# A nanobody against a bacterial VOC domain protein

A lone tryptophan, carried on a loop, marked a site built largely from strands on a bacterial VOC domain-containing protein. Every structure and outcome described here reflects a computational view of the interface, not an experiment.

Target sequence: MKLNHIHVGVCDLTAALEWLDRVWKLKPQFHNERMATISFGSFILILDAAEVDSPATIGFESDDCDRDFKAVLERGAVALESPGNKAWGARAAYIQGPGKLKFEIEGPLG

Starting nanobody: DVQLVESGGGLVQPGGSLRLSCAASESIAHIFLMAWYRQGPGEQRELVAVIISNGDSGYADSVKGRFTISRDNAKNMVYLLMSNLRPEDTAVYYCNRNNQGPWGQGTQVTVSS

Structure prediction before any mutation:
């Protein structure tokens, strides 16, 4: 599995984008009123407009979501959501990480 | 790594249209972001269009209203429909998943008056 994206909900997307531009000189590749993407080369930061700020979710790209989900559960991960086909055309699963971190495993449809 | 092969470029008159294709060696359905870039002579590579997994798209101001990006996950294809082409659209066009390698050879688009 390879780190692909980090996903964060923010209550004020415009302010978040302005902060990133001011502090880090980072501009989005894509943005609209609901979301933005910022490239860090090897991964994408995804910001979603949300009612409240949310904890980060760390997204891994997988060749086989079900296989990798099973493997992490065997190593003691606590499942948040079992593998399922998503409306956006991927198969994804979610596990609880340390603290408030969440992890996503995402790959081709099953 | 997914291999991406661009095609569909050519010589076209101003005001003409072309459709570029990007063929992927394996499934792209799970790839959150696919994009088209272009590089003109002596210029840096620039983002032209982006499409994300839910079908939303974005465009550089210079091509907005003239170019349309789309993806066909069943065929592992990304397309760039270019209309009302101008001489300044002359470039090598590349598709990529996040502005990072590997880059393909690209496809040359030449718009000459």

Residues are numbered sequentially along each chain, not by an antibody scheme. Initially, the nanobody's CDR1 lay against target strand residues including Ile44, Ile46 and Pro108. CDR2 met the target's Phe30 and the tryptophan, Trp88, while Arg97 of CDR3 paired with target Glu61. All substitutions were in the nanobody.

## 1. Ser53→Lys

Ser53→Lys in CDR2 left predicted affinity about the same. Serine had rested against target Trp88, whereas lysine could not be placed reliably. The added length and charge brought no evident benefit, and the starting design was retained.

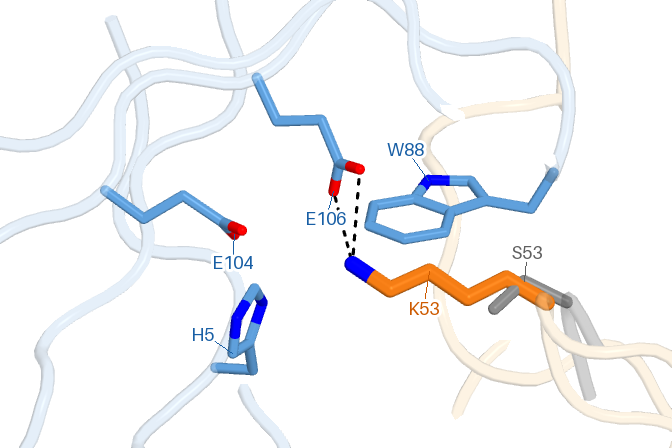
Ser53→Lys near target Trp88 and Glu106, with the old side chain gray, the new one orange and target residues blue. Each close-up shows one of several predicted models, with close polar atoms joined by dashes; the text counts only contacts that most of the models share.

## 2. Ser27→Thr and Leu33→Ser

The CDR1 pair Ser27→Thr and Leu33→Ser was disfavored by the calculation and dropped. Ser27 had made no persistent contact, but Leu33 had covered target Thr37 and Ile44. Losing that hydrophobic cover was a plausible cause, although neither new residue was confidently positioned or tested alone.

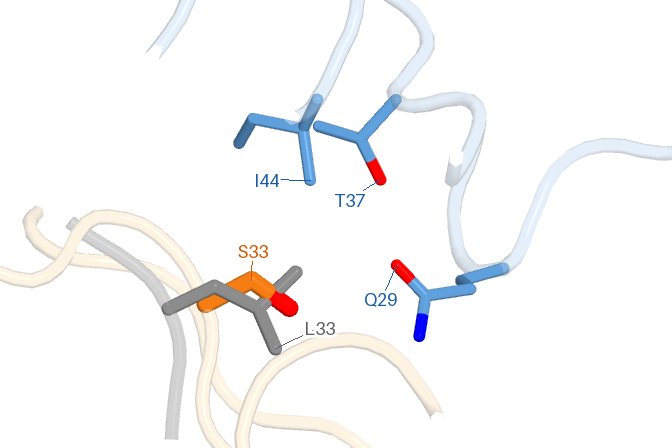
Leu33→Ser with target Gln29, Thr37 and Ile44.

## 3. Gln100→Thr

Gln100→Thr in CDR3 made little difference to predicted binding. Glutamine had touched target Ser42 and hydrogen-bonded to its backbone, while the shorter threonine's placement was uncertain. That bond may have contributed little, but glutamine stayed.

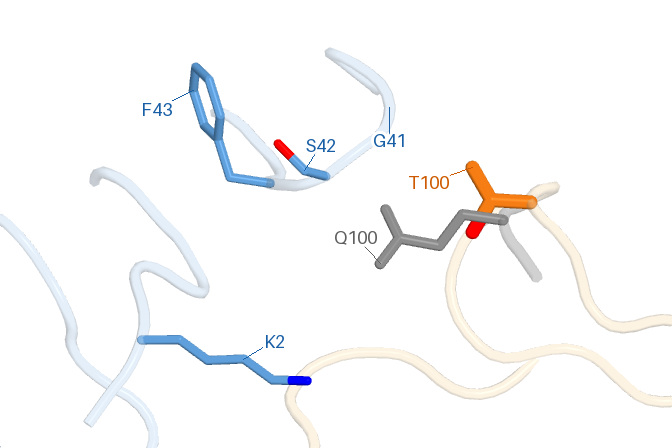
Gln100→Thr beside target Gly41, Ser42 and Phe43.

## 4. Ser53→Arg

With Ser53→Arg, predicted affinity was higher, making this mutant the best design so far. Arginine kept the contact with target Trp88 and added a salt bridge to Glu106. In CDR1, Ala29 now met target Gly89, while His30 hydrogen-bonded to target Glu61 and touched Glu106. Since lysine had not helped, the advantage probably came from arginine's reach and flat guanidinium group as well as its charge.

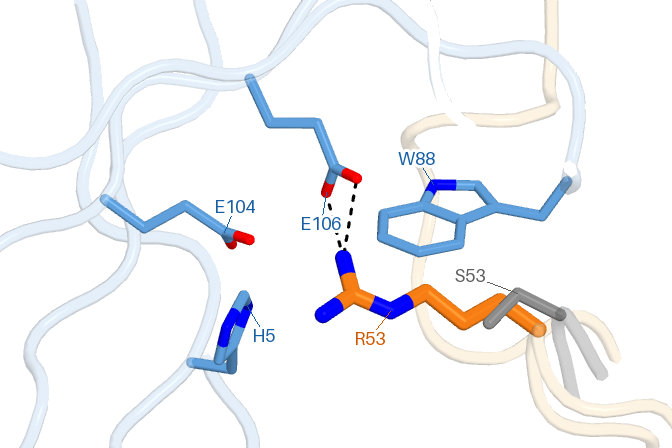
Ser53→Arg near target Trp88 and Glu106.

## 5. Gly58→Ser

The calculation was indifferent to Gly58→Ser in CDR2, and glycine was kept. Serine settled against target Phe30, which glycine had only grazed, but binder Asn98 lost its hydrogen bond to target Gln29. The two effects may have cancelled.

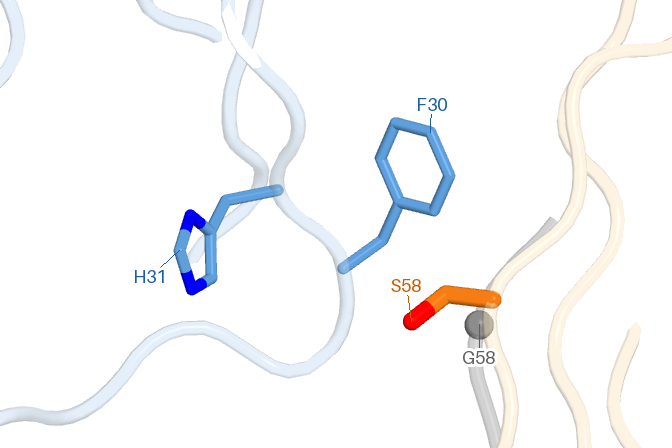
Gly58→Ser beside target Phe30 and His31.

## 6. Phe32→Leu and Leu33→Ile

Together, Phe32→Leu and Leu33→Ile in CDR1 left predicted affinity essentially level and were not adopted. Leu32 retained target Ile44 and Ile46 but gave up the ring's contacts with Met35 and Thr37. Ile33 exchanged target Gln29 for Thr37 while keeping Ile44, and binder Ala29 and His30 also shed contacts. The tolerance suggested that position 32 did not require an aromatic ring.

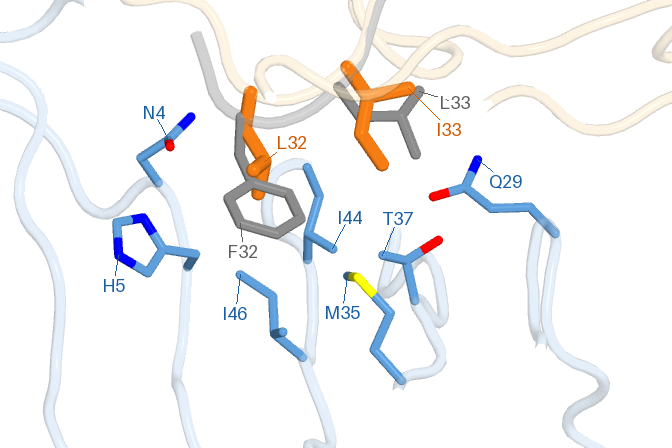
Phe32→Leu and Leu33→Ile with target Met35, Thr37, Ile44 and Ile46.

## 7. His30→Val and Asp56→Arg

Combining His30→Val in CDR1 with Asp56→Arg in CDR2 was predicted to weaken binding, so neither was kept. Histidine had bonded to target Glu61 and lain along Glu106, Gly107 and Pro108. Aspartate had touched target Phe30 and paired with Arg34. The replacements were poorly defined, and either could have been responsible: valine lacks the polar ring, and arginine would turn attraction to target Arg34 into repulsion.

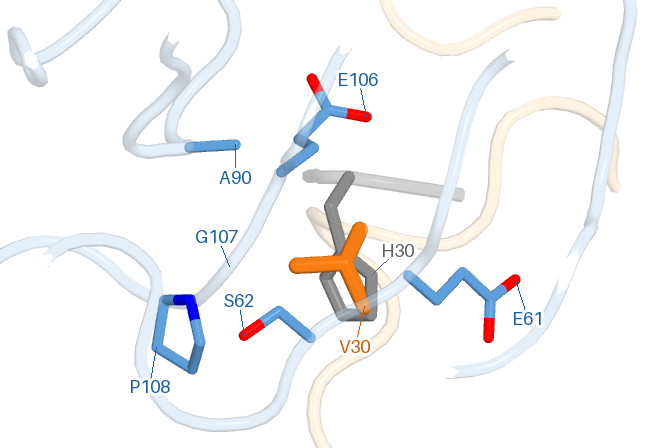
His30→Val among target Glu61, Glu106, Gly107 and Pro108.

## 8. Ala29→Ser and Leu33→Ile

The CDR1 mutant carrying Ala29→Ser and Leu33→Ile was favored by the calculation, and both were carried forward. Where alanine had simply touched target Gly89, serine hydrogen-bonded to its backbone. Ile33 kept target Gln29 but left Ile44.

Elsewhere, binder Gln100 gained target Gly41, while His30 lost target Glu106, Ile52 lost target Met35, and Asp56 lost its bridge to target Arg34. The new hydrogen bond may have outweighed these losses, but the serine was never tested alone.

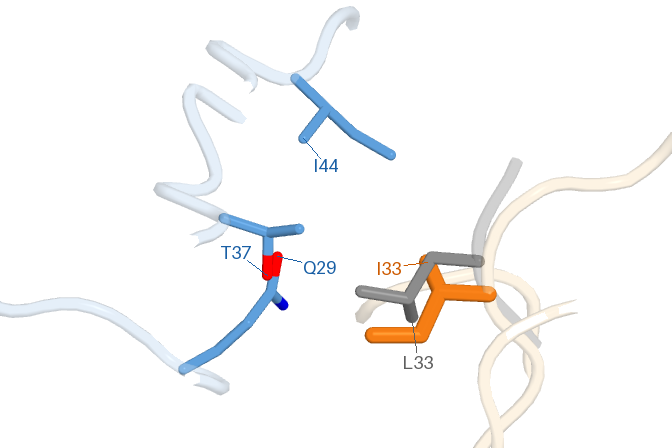
Leu33→Ile with target Gln29, Thr37 and Ile44.

## 9. Gly58→Ser

In this new background, Gly58→Ser produced no appreciable change in predicted affinity and was set aside. Serine again made fuller contact with target Phe30, and binder Ile52 and Asp56 recovered target Met35 and Arg34, respectively. The contacts did not explain why no gain followed.

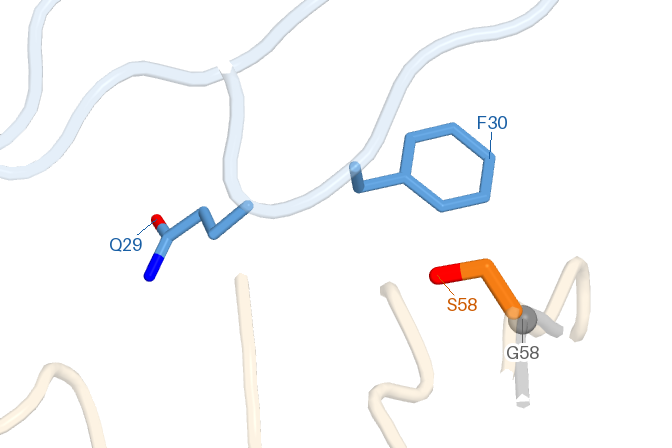
Gly58→Ser beside target Gln29 and Phe30.

## 10. Ser29→Ala and His30→Gly

After Ser29→Ala and His30→Gly in CDR1, predicted affinity was far lower, and the mutant was discarded. Serine had bonded to target Gly89, and histidine had fitted against target Glu61, Ala90, Gly107 and Pro108. Neither replacement had a dependable position. Removing both hydroxyl and ring probably deprived the loop of its hold, and glycine may also have loosened it.

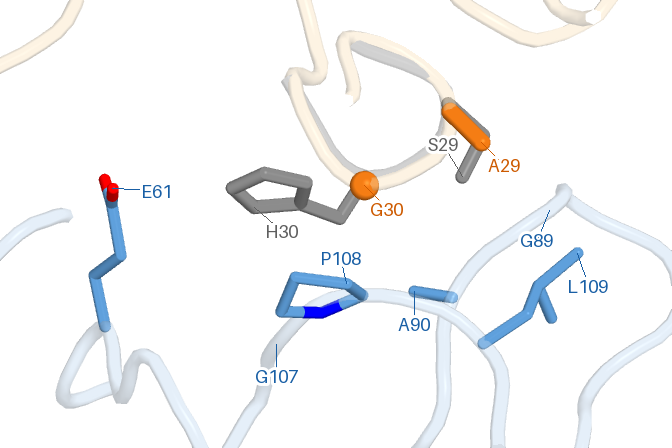
His30→Gly and Ser29→Ala, laid onto the earlier design's pose, with target Glu61, Gly89, Ala90 and Pro108.

## 11. Asn99→Leu

Asn99→Leu in CDR3 was predicted to strengthen binding and gave the best design so far. Asparagine had lacked a stable partner, whereas leucine lay against target Gln29, Ser39 and Ile44. Binder Asn98 gained a hydrogen bond to target Asn4 but left Ile44, and binder His30 and Ile33 lost target Glu61 and Gln29, respectively. Burying nonpolar surface at a previously idle position was the likely benefit.

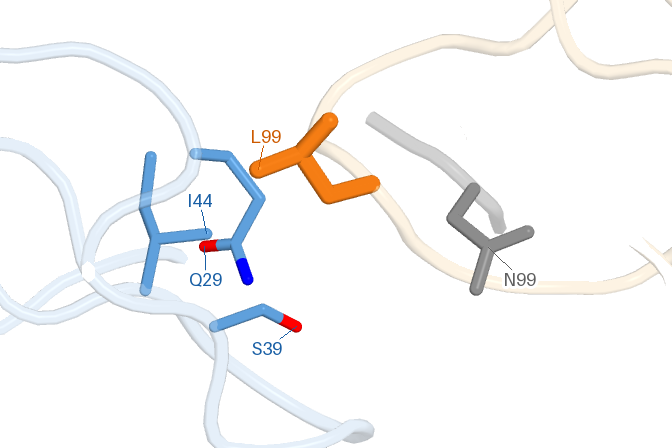
Asn99→Leu with target Gln29, Ser39 and Ile44.

## 12. His30→Ser

His30→Ser in CDR1 was strongly disfavored by the calculation, and histidine remained. Serine touched target Glu106 and Gly107 but missed Ala90 and Pro108. In CDR3, Asn98 lost its bond to target Asn4, Leu99 left target Ile44, and Arg97 approached the like charge of target Lys2. A new salt bridge from binder Asp1 to that lysine, and contact between binder Ser27 and target Pro108, did not compensate. This single substitution suggested that the ring helped seat the whole interface.

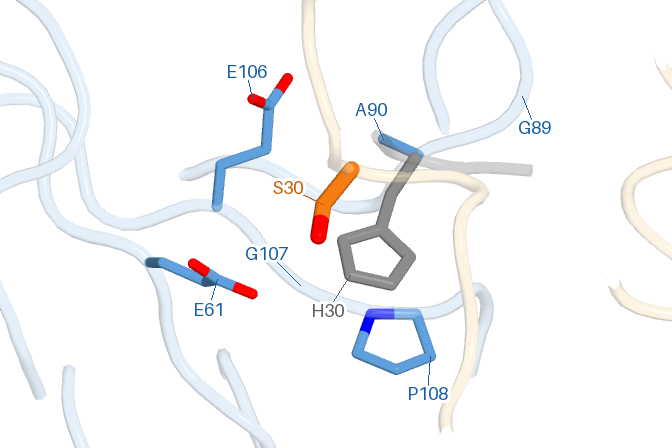
His30→Ser among target Ala90, Glu106, Gly107 and Pro108.

## 13. His30→Tyr and Asp56→Glu

With His30→Tyr in CDR1 and Asp56→Glu in CDR2, predicted affinity was higher, and both were adopted. Tyrosine preserved histidine's contacts and also reached target Glu61. Glutamate kept target Phe30 and a hydrogen bond to Asn32 while restoring the salt bridge to Arg34, perhaps through its extra length. Binder Ile33 also gained target Thr37, and binder Asn98 bonded to target Glu61. The two substitutions' contributions could not be separated.

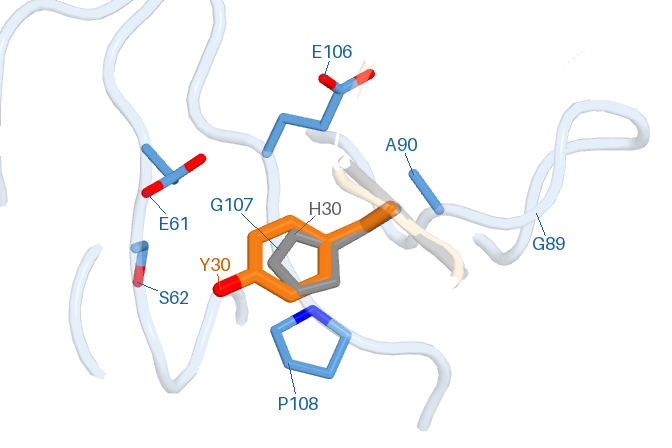
His30→Tyr among target Glu61, Ala90, Gly107 and Pro108.

## 14. Tyr30→Asp, Phe32→Asn, Arg53→Leu and Ser57→Tyr

Tyr30→Asp and Phe32→Asn in CDR1, with Arg53→Leu and Ser57→Tyr in CDR2, were predicted to weaken binding greatly and were rejected. None could be modelled with confidence. Plausibly, aspartate was repelled by target Glu61, asparagine was too polar for target Ile44 and Ile46, and leucine forfeited the bridge to target Glu106. Ser57 had only brushed target Phe30, leaving the effect of its bulky replacement unclear.

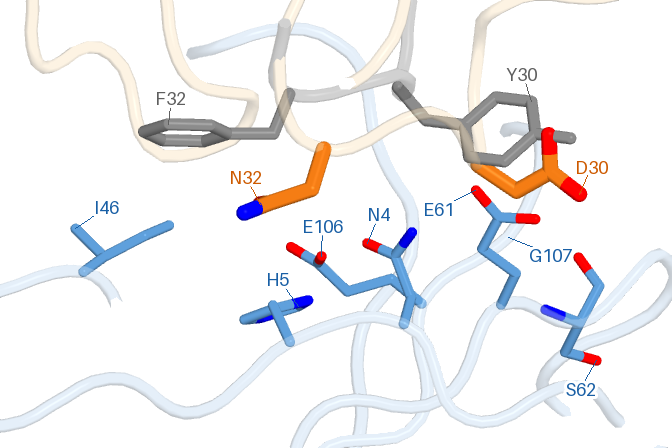
Tyr30→Asp and Phe32→Asn with target Ile46, Glu61 and Glu106.

## 15. Tyr30→His, Ile31→Ser, Phe32→Val and Gly58→Ser

A mutant combining Tyr30→His, Ile31→Ser and Phe32→Val in CDR1 with Gly58→Ser in CDR2 was favored by the calculation and became the best design so far. Histidine held tyrosine's contacts and added a hydrogen bond to target Glu61. Position 31 had no consistent partner before or after, and valine kept target Ile44 and Ile46 while releasing Met35 and Thr37. Ser58 met target Phe30 and, this time, bonded to the backbone of target Gln29.

Binder Ile52 regained target Met35, binder Ile33 lost target Thr37, and binder Asn98 traded its bonds to target Asn4 and Glu61 for contact with Ile44. No single substitution could be credited, and Gly58→Ser alone had twice been neutral.

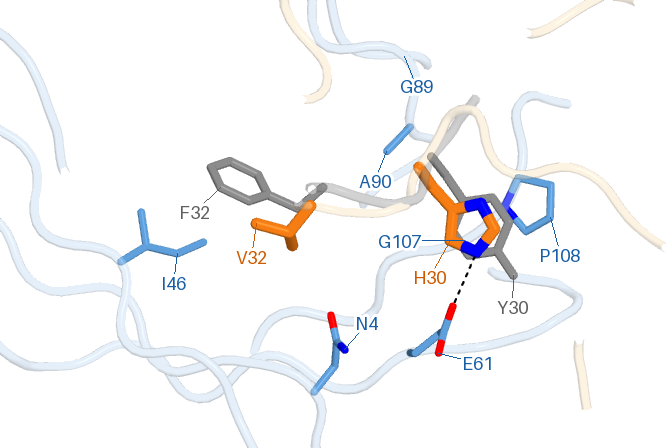
Tyr30→His and Phe32→Val with target Ile46, Glu61, Ala90 and Pro108.

## 16. Ile52→Pro

Ile52→Pro in CDR2 gave a much lower predicted affinity and was not kept. Isoleucine had spanned target Phe30 and Met35, while proline's position was unresolved. Proline may have both sacrificed this hydrophobic contact and distorted the loop's backbone.

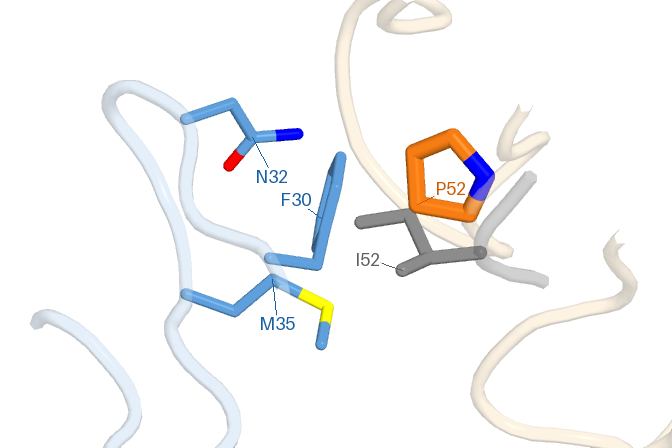
Ile52→Pro near target Phe30, Asn32 and Met35.

## The final design and the target's preferences

Mutant 15 was the best overall, with a confidently modelled interface and far higher predicted affinity than the start. It carried Ala29→Ser, Ile31→Ser, Phe32→Val, Leu33→Ile, Ser53→Arg, Asp56→Glu, Gly58→Ser and Asn99→Leu.

Final nanobody: DVQLVESGGGLVQPGGSLRLSCAASESISHSVIMAWYRQGPGEQRELVAVIIRNGESSYADSVKGRFTISRDNAKNMVYLLMSNLRPEDTAVYYCNRNLQGPWGQGTQVTVSS

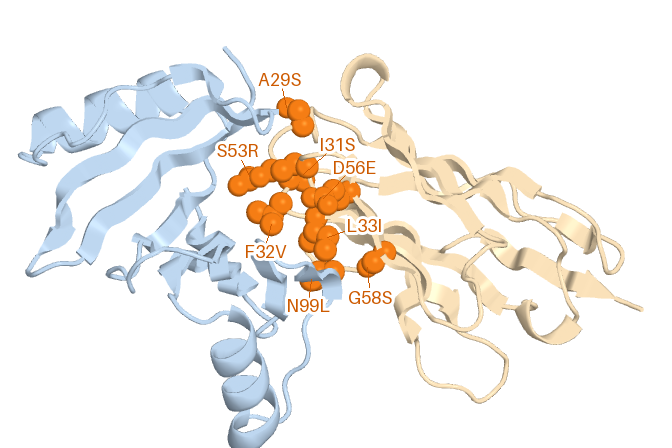
The final complex, with the target pale blue, the binder pale orange and side chains that differ from the start as orange spheres.

The predictions favored a ring at binder position 30, histidine or tyrosine, against target Glu61, Ala90, Gly107 and Pro108. Single substitutions also supported arginine at 53, facing target Trp88 and Glu106, and leucine at 99, by target Gln29 and Ser39. Favored designs kept isoleucine at 52 against target Phe30, as well as the untested Arg97 opposite target Glu61.

Combined substitutions pointed less firmly to serine at binder position 29 for bonding to the target backbone, an acid at 56 near target Arg34, and hydrophobic residues at 32 and 33, with size at 32 flexible. The calculations argued most clearly against a small side chain at 30 or proline at 52, and more tentatively against polar replacements at 32 or 33 and positive charge at 56.